# Designing a minibinder for a family 2 glycosyl transferase

The target is a glycosyl transferase of family 2, possibly a single domain of it: MNILILAAGDYAAEQTERRFPIWMSEVDGVLVLERQIRALRKVGDARFIFAFRQADADAFFLADIVEQVAPGSKVITIRRETGGAACTALLAADAVDMDDELIVASATDQIDVDIADCIVRFRSRRADAGVLTFPSLHPRYSYVRIDAEGWVVESAEKRPISRAASAGLYWFARSQDFFDAASEMILKDAHVHGRFYICPALNELVLRHKRIDAIGIEQEQYHPLKSERGLTNLAGGTEAYA

The starting minibinder is: SSFQRMFRLALQGHARKYYLAGKITKDELYEEFNDMYVEYRKEVPDDLFQEIFDVLLEVHESV

The two are predicted to dock like this:
């Protein structure tokens, strides 16, 4: 399984004095990114691919860090701001086995559920893709509309077309299906305020008659890292992963 | 603190990749991490930084 962790976005620092990425913060003696790696490794034989900003990778030796906590991982570095998370993900295409499964995750969207169990469900439903969702109506999130059979039929960025907001974790039975969908979305110029997001690429899968499962998680299991409060909530509400 | 674990993992990884492989000297390794230390020294006392650096390299060299 390929696991692509996107960590090249601008993390909004509520404190202008933070001098390193929030996902390099320590919670209970473990880095946030390290905690995420440990949780995701439980899905089986995982190949980690990290997308970092070049400036961060150089300043904090991130390639050396991830070799310690995820041996055999690949790092791609982003020299300048991309057209959004979908564009950043496309830069990882050469690092990915296109015939294998793919998880696309964000280092700033921490999720406190058993991801391995979610993947078992996606496989058992014979889904072509999957997304984790939490209840919201806030316009800052991506949304999926789900039919009566539990399949995603529409996705939208920054527009609550449902109460099912994306928690920022996506699974694909075949990595090729994600890269084809993201490429087609970009070719169609389907941006939101000049940026290409991951969630709207799911519309291209719907058009290709792919089955997209959605697993609802509790709002308290989703930890967006916007501030020190996000870190505190992560420490207080999380299972310990050794 | 948040800086100590990040710094420790970075130093151990870089030392394994370059110092153990004979690509850089101990002094070159120290100089590369000194810039990171200077930028973030408010979070790590000078004597603690040097102690962590020396201990990590000493343990590495004993293998």
């Amino acid at each position: 399984m390929n696991i692509l962790i996107l960590a090249a976005g601008d993390y909004a620092a509520e404190q202008t004095e933070r001098r390193f990425p929030i996902w390099m913060s320590e919670v209970d003696g473990v880095l946030v990114l390290e905690r995420q790696i440990r949780a995701l490794r439980k899905v089986g034989d995982a190949r980690f691919i990290f997308a970092f900003r070049q400036a961060d990778a150089d300043a904090f030796f991130l390639a050396d860090i991830v070799e310690q906590v995820a041996p055999g991982s690949k790092v791609i570095t982003i020299r300048r701001e991309t057209g959004g998370a979908a564009c950043t993900a496309l830069l990882a295409a050469d690092a990915v086995d296109m015939d294998d499964e793919l998880i696309v995750a964000s280092a700033t969207d921490q999720i406190d559920v058993d991801i391995a169990d979610c993947i078992v469900r996606f496989r058992s439903r014979r889904a072509d893709a999957g997304v984790l969702t939490f209840p919201s109506l806030h316009p800052r999130y991506s949304y999926v509309r789900i039919d009566a059979e539990g399949w995603v039929v529409e996705s939208a960025e920054k527009r609550p077309i449902s109460r099912a907001a994306s928690a920022g974790l996506y699974w694909f039975a075949r990595s090729q299906d994600f890269f084809d969908a993201a490429s087609e979305m970009i070719l169609k110029d389907a941006h939101v305020h000049g940026r290409f997001y991951i969630c709207p690429a799911l519309n291209e899968l719907v058009l290709r008659h792919k089955r997209i499962d959605a697993i609802g998680i509790e709002q308290e299991q989703y930890h967006p890292l916007k501030s020190e409060r996000g870190l505190t909530n992560l420490a207080g509400g999380t299972e310990a992963y050794a | 603190s948040s800086f100590q674990r990040m710094f420790r993992l970075a130093l151990q990884g870089h030392a394994r990749k370059y110092y153990l492989a004979g690509k850089i000297t101990k002094d070159e390794l120290y100089e590369e991490f000194n810039d990171m230390y200077v930028e973030y020294r408010k979070e790590v006392p000078d004597d603690l930084f040097q102690e962590i650096f020396d201990v990590l390299l000493e343990v590495h060299e004993s293998v």

All structures and binding effects described here are computed predictions, and none has been measured.

## Helix 1 and the contacts of helix 2

The first mutant, S2K with R16Y, is expected to be a far weaker binder than the starting design. In helix 1 of the binder, Ser2 originally rests against target Phe20 and hydrogen-bonds to the backbone of target Glu26, while binder Arg16 grazes target Gln68. The mutant cannot be placed reliably on the target. Lysine may be too long for the serine's niche, although either substitution could be responsible.

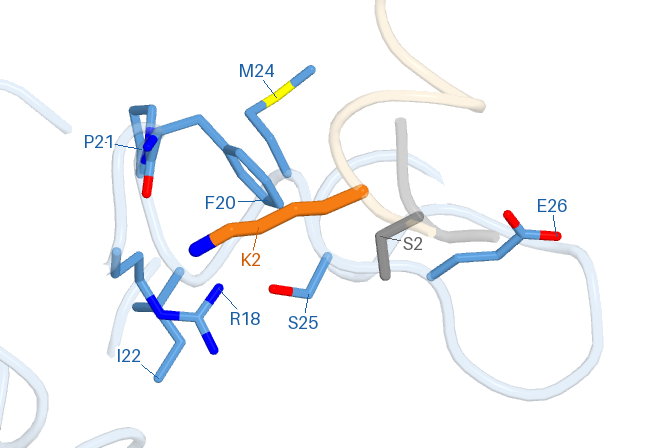
S2K, overlaid on the earlier pose near target Phe20, Met24 and Glu26, with the old side chain gray, the new one orange and target residues blue. Here and below, any dashes link polar atoms that lie close in one sampled model; the text follows the consensus of the predictions, so the two can differ.

Combining A10G with E39L is predicted to be strongly deleterious. Binder Ala10 had packed against target Ile65, and Glu39, in binder helix 2, had formed a salt bridge and a backbone hydrogen bond with target Arg19. No trustworthy complex emerges. One possible cause is the glycine, which removes a packing methyl group and tends to destabilize helices.

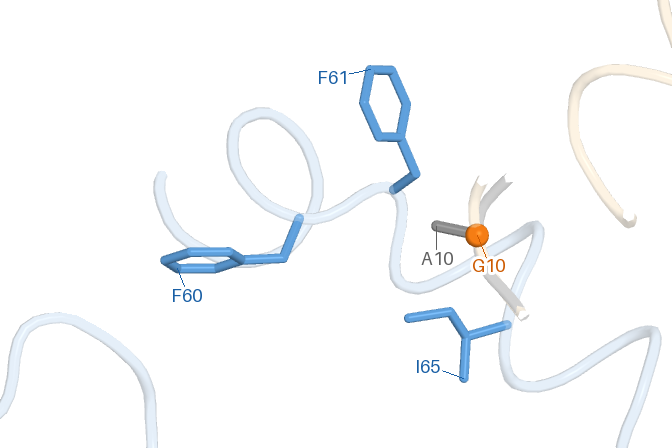
A10G beside target Phe60, Phe61 and Ile65.

The pair Q12E and E32Y is predicted to be neutral, so the starting design remains the current lead. Both positions previously only brushed the target. Now binder Glu12 hydrogen-bonds to target Gln68, and binder Tyr32 lies against target Phe61 and bonds to Asp64. Losses elsewhere may offset these gains, including the bond from binder Arg5 to the backbone of target Gly29.

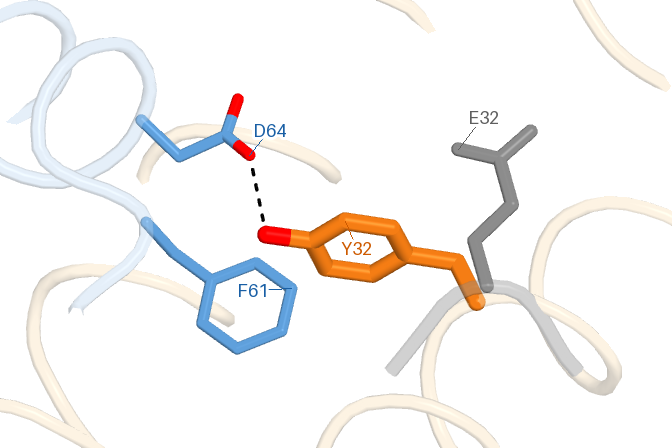
E32Y near target Phe61 and Asp64, with the old binder overlaid on the new pose.

E32H together with S62Q is expected to enhance affinity, and this mutant becomes the current lead. Binder His32 packs against target Phe61 and hydrogen-bonds to Asp64, while Gln62, in binder helix 3, makes no lasting contact. Replacing a carboxylate near an aspartate with a hydrogen-bond donor is plausibly helpful. Yet tyrosine made similar contacts in a neutral mutant, so contacts alone do not explain the gain.

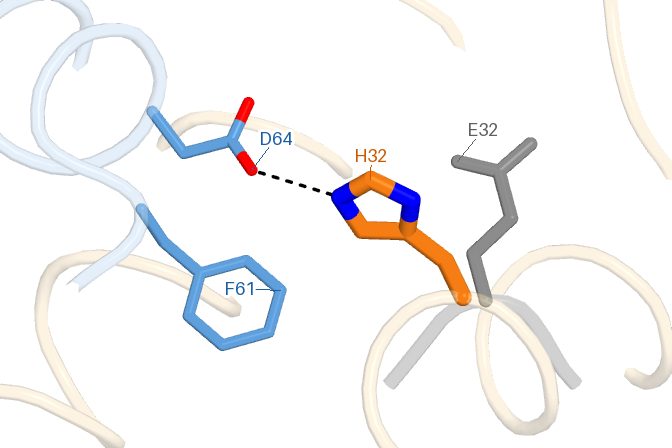
E32H near target Phe61 and Asp64, with the old binder overlaid on the new pose.

## Around target Gln68 and the Phe20–Glu26 segment

With Q12N and G13Q, the design is expected to be a much weaker binder than the current lead. Binder Gln12 had leaned on target Gln68, and binder Gly13 had just skimmed target Asp64, Glu67 and Gln68. The new binding mode is uncertain. A glycine so near the target helix may leave no room for glutamine, and asparagine shortens the reach of position 12.

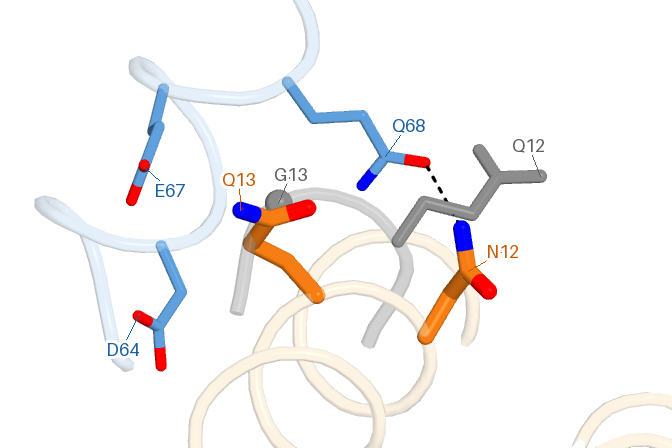
G13Q and Q12N opposite target Asp64, Glu67 and Gln68.

R5Y plus H32A is expected to reduce affinity sharply. In the current lead, binder Arg5 lies along target Leu31 and forms a salt bridge with Glu34, despite the nearby positive charge of target Arg38. Tyrosine cannot supply that salt bridge, and alanine cannot reproduce the histidine's bond to target Asp64. Either loss could matter, but there is no dependable model to inspect.

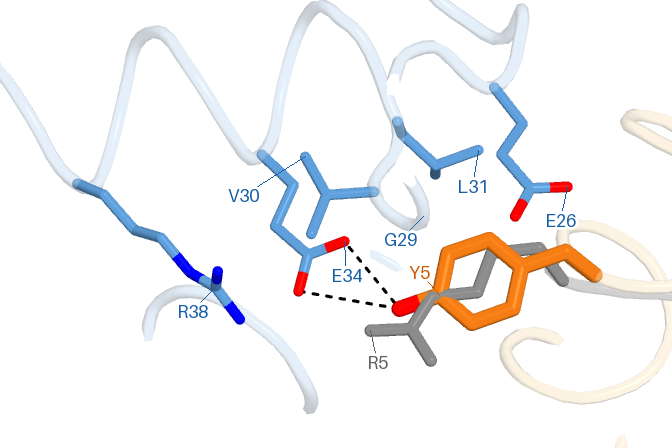
R5Y among target Leu31, Glu34 and Arg38.

The mutant carrying S2M and R16T is inferior by the score. Binder Met2 touches target Phe20 and Met24 but gives up the hydrogen bond to the Glu26 backbone. The short binder Thr16 likewise loses the arginine's bond to target Gln68. The added hydrophobic contact apparently does not repay these losses.

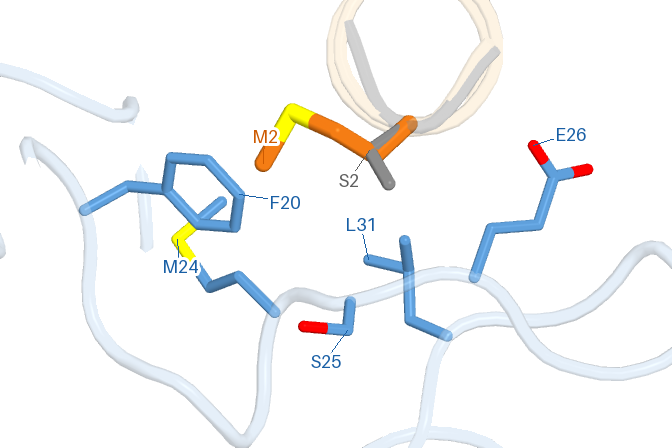
S2M beside target Phe20, Met24 and Glu26.

A large drop in affinity is expected for S2G with H32I. Binder Gly2 has no hydroxyl to offer the backbone of target Glu26 and only grazes that loop. Binder Ile32 still meets target Phe61 but cannot bond to Asp64. Binder Met6 also slips off target Leu31 and Ile65, suggesting that the disturbance reaches the hydrophobic center of the interface.

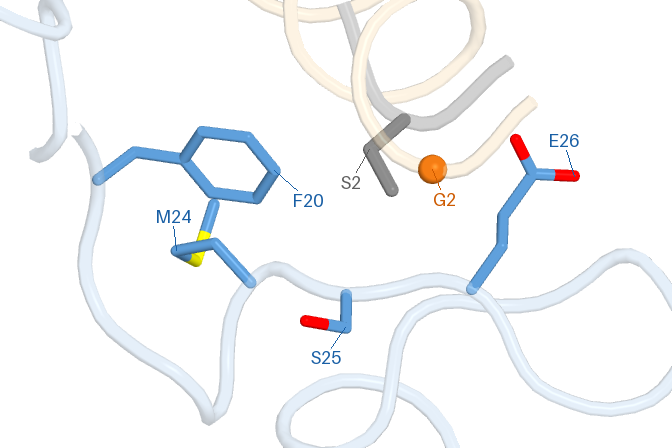
S2G beside target Phe20, Met24, Ser25 and Glu26.

Introducing S1G and Y40M is predicted to be deleterious. Binder Ser1, just before helix 1, had made a backbone hydrogen bond with target Glu26, which glycine does not keep; the neighboring binder Ser2 loses its bond too. In helix 2, binder Tyr40 had packed against target Phe60, whereas methionine merely brushes Arg19. Greater flexibility at both sites may loosen the fit.

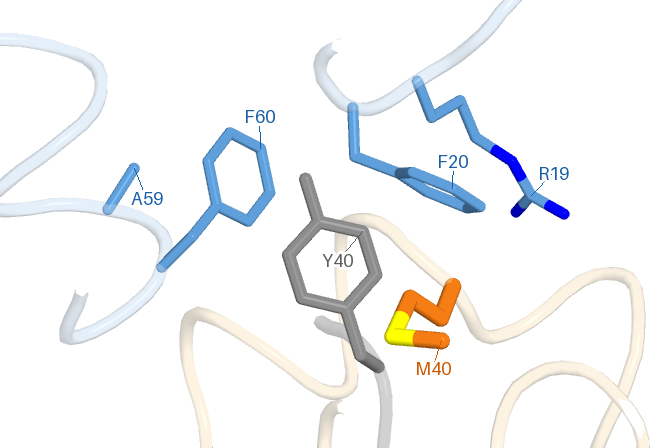
Y40M near target Arg19, Phe20, Ala59 and Phe60.

Q12M paired with R16H is expected to give a weaker binder. Binder Met12 preserves the packing against target Gln68, but binder His16 loses the hydrogen bond to that residue and scarcely reaches target Glu67. Binder Ser1 also lets go of target Glu26. As with threonine, position 16 may miss the arginine's length, though neither mutant isolates that effect.

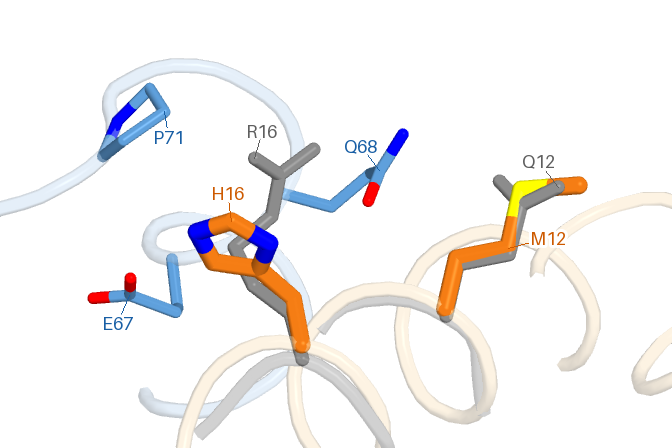
R16H and Q12M facing target Glu67, Gln68 and Pro71.

## The aromatic patch at target Phe60 and Phe61

The E39K and E43Q mutant is expected to be a far stronger binder and becomes the current lead. Neither glutamate had a persistent contact in the preceding lead, where the original salt bridge to target Arg19 was already absent. Binder Lys39 now packs against target Phe61, and binder Gln43 against target Phe60, although binder His32 leaves Phe61. Removing negative charge may ease the approach of helix 2 to a patch flanked by target Asp58 and Asp64. The credit belongs to the pair.

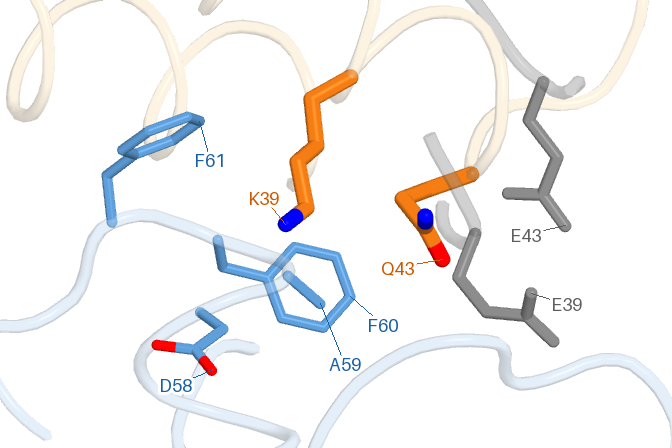
E39K and E43Q near target Asp58, Phe60 and Phe61, with the old binder overlaid on the new pose.

Adding F3W and H60Y is predicted to be beneficial, and both are carried forward. Binder Phe3 had contacted target Phe20; the larger tryptophan spans both Phe20 and Phe60. Binder Gln43 trades its packing on target Phe60 for a hydrogen bond to the Ala59 backbone. Binder position 60, in helix 3, has no steady contact before or after. The aromatic bridge is thus the likelier explanation, though an indirect effect of the tyrosine remains possible.

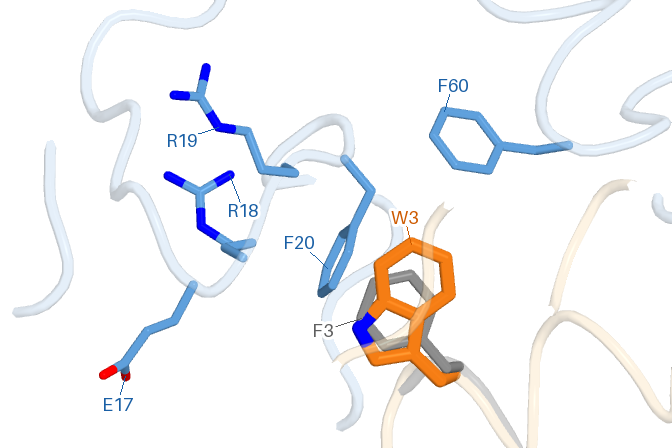
F3W beside target Arg19, Phe20 and Phe60.

By the score, Y18K with Y40F is far inferior. In the current lead, binder Tyr40 packs against target Phe60 and Phe61 and hydrogen-bonds to the Phe60 backbone, while binder Tyr18 only grazes target Asp64. The mutant finds no convincing placement. Phenylalanine lacks the hydroxyl for that bond, which may be the cause, but Lys18 could also disturb the binder's fold.

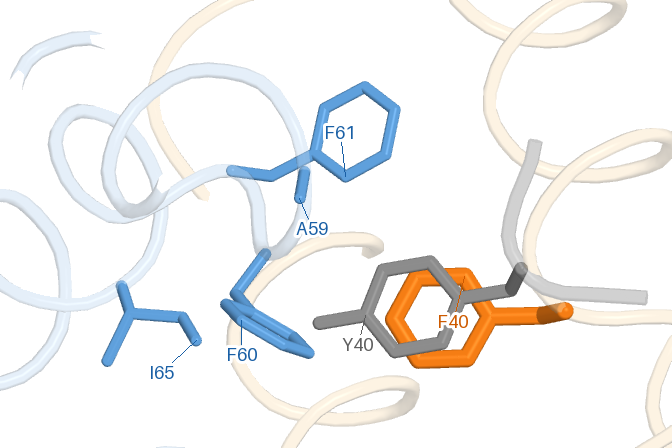
Y40F among target Ala59, Phe60, Phe61 and Ile65.

## The hydrophobic surface around target Leu31 and Ile65

Together, L9V and Q43E are expected to reduce affinity greatly. Binder Leu9 had nestled among target Leu31, Ile65, Gln68 and Val69, and binder Gln43 had bonded to the backbone of target Ala59. With no reliable structure, the reasons are inferred: valine is shorter and less suited to a helix, and glutamate returns negative charge to the neighborhood of target Asp58.

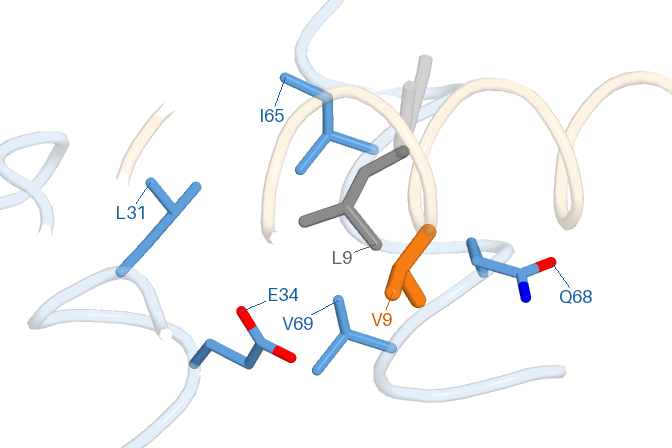
L9V, overlaid on the earlier pose among target Leu31, Ile65, Gln68 and Val69.

M6Y combined with L9M is predicted to be severely deleterious. Binder Met6 had fitted against target Phe20, Met24 and Leu31, one helical turn from binder Leu9. How this mutant would dock is unresolved. A rigid tyrosine ring may crowd the first site, and methionine may fill the second less well than branched leucine.

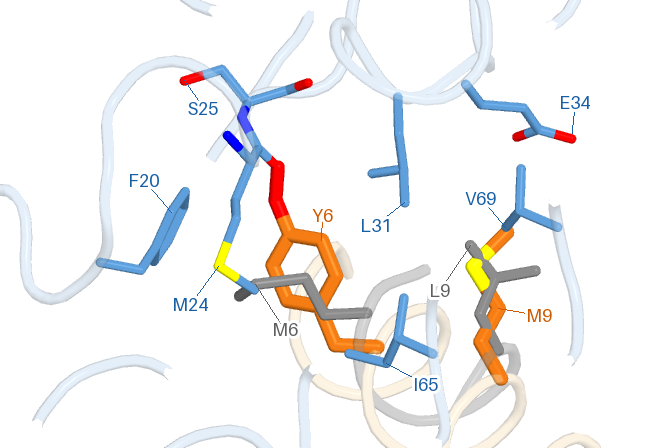
L9M and M6Y against target Phe20, Met24, Leu31, Ile65 and Val69.

## The interface as a whole

The best design carries F3W, E32H, E39K, E43Q, H60Y and S62Q. Its interface is confidently modelled, and it is expected to be a far stronger binder than the starting design.

Its sequence is: SSWQRMFRLALQGHARKYYLAGKITKDELYEHFNDMYVKYRKQVPDDLFQEIFDVLLEVYEQV

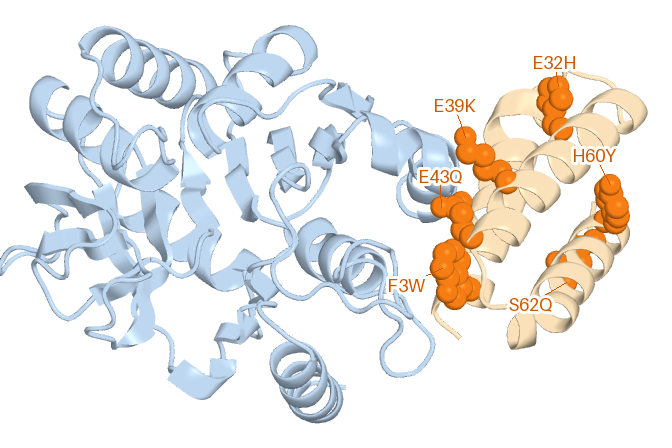
The final complex, with the target pale blue, the binder pale orange and side chains that differ from the start shown as orange spheres.

Because substitutions came in pairs, preferences at single positions remain inferences. On binder helix 1, the predictions favor a closely fitted hydrophobic face: Trp3 across target Phe20 and Phe60, with binder Met6, Leu9 and Ala10 covering the surface around target Leu31 and Ile65. Around this face they favor polar partners: a small hydroxyl at Ser2 for the target's Glu26 backbone, a positive Arg5 for its Glu34, His14 for its Asp64, and a long Arg16 for its Gln68.

On binder helix 2, they favor Tyr40, with both ring and hydroxyl, and Met36 against the target's aromatic patch, along with non-acidic residues at positions 32, 39 and 43. They disfavor resizing positions 2, 6 and 9, adding bulk at Gly13, introducing glycine at the interface, and giving up hydrogen bonds for hydrophobic contact alone.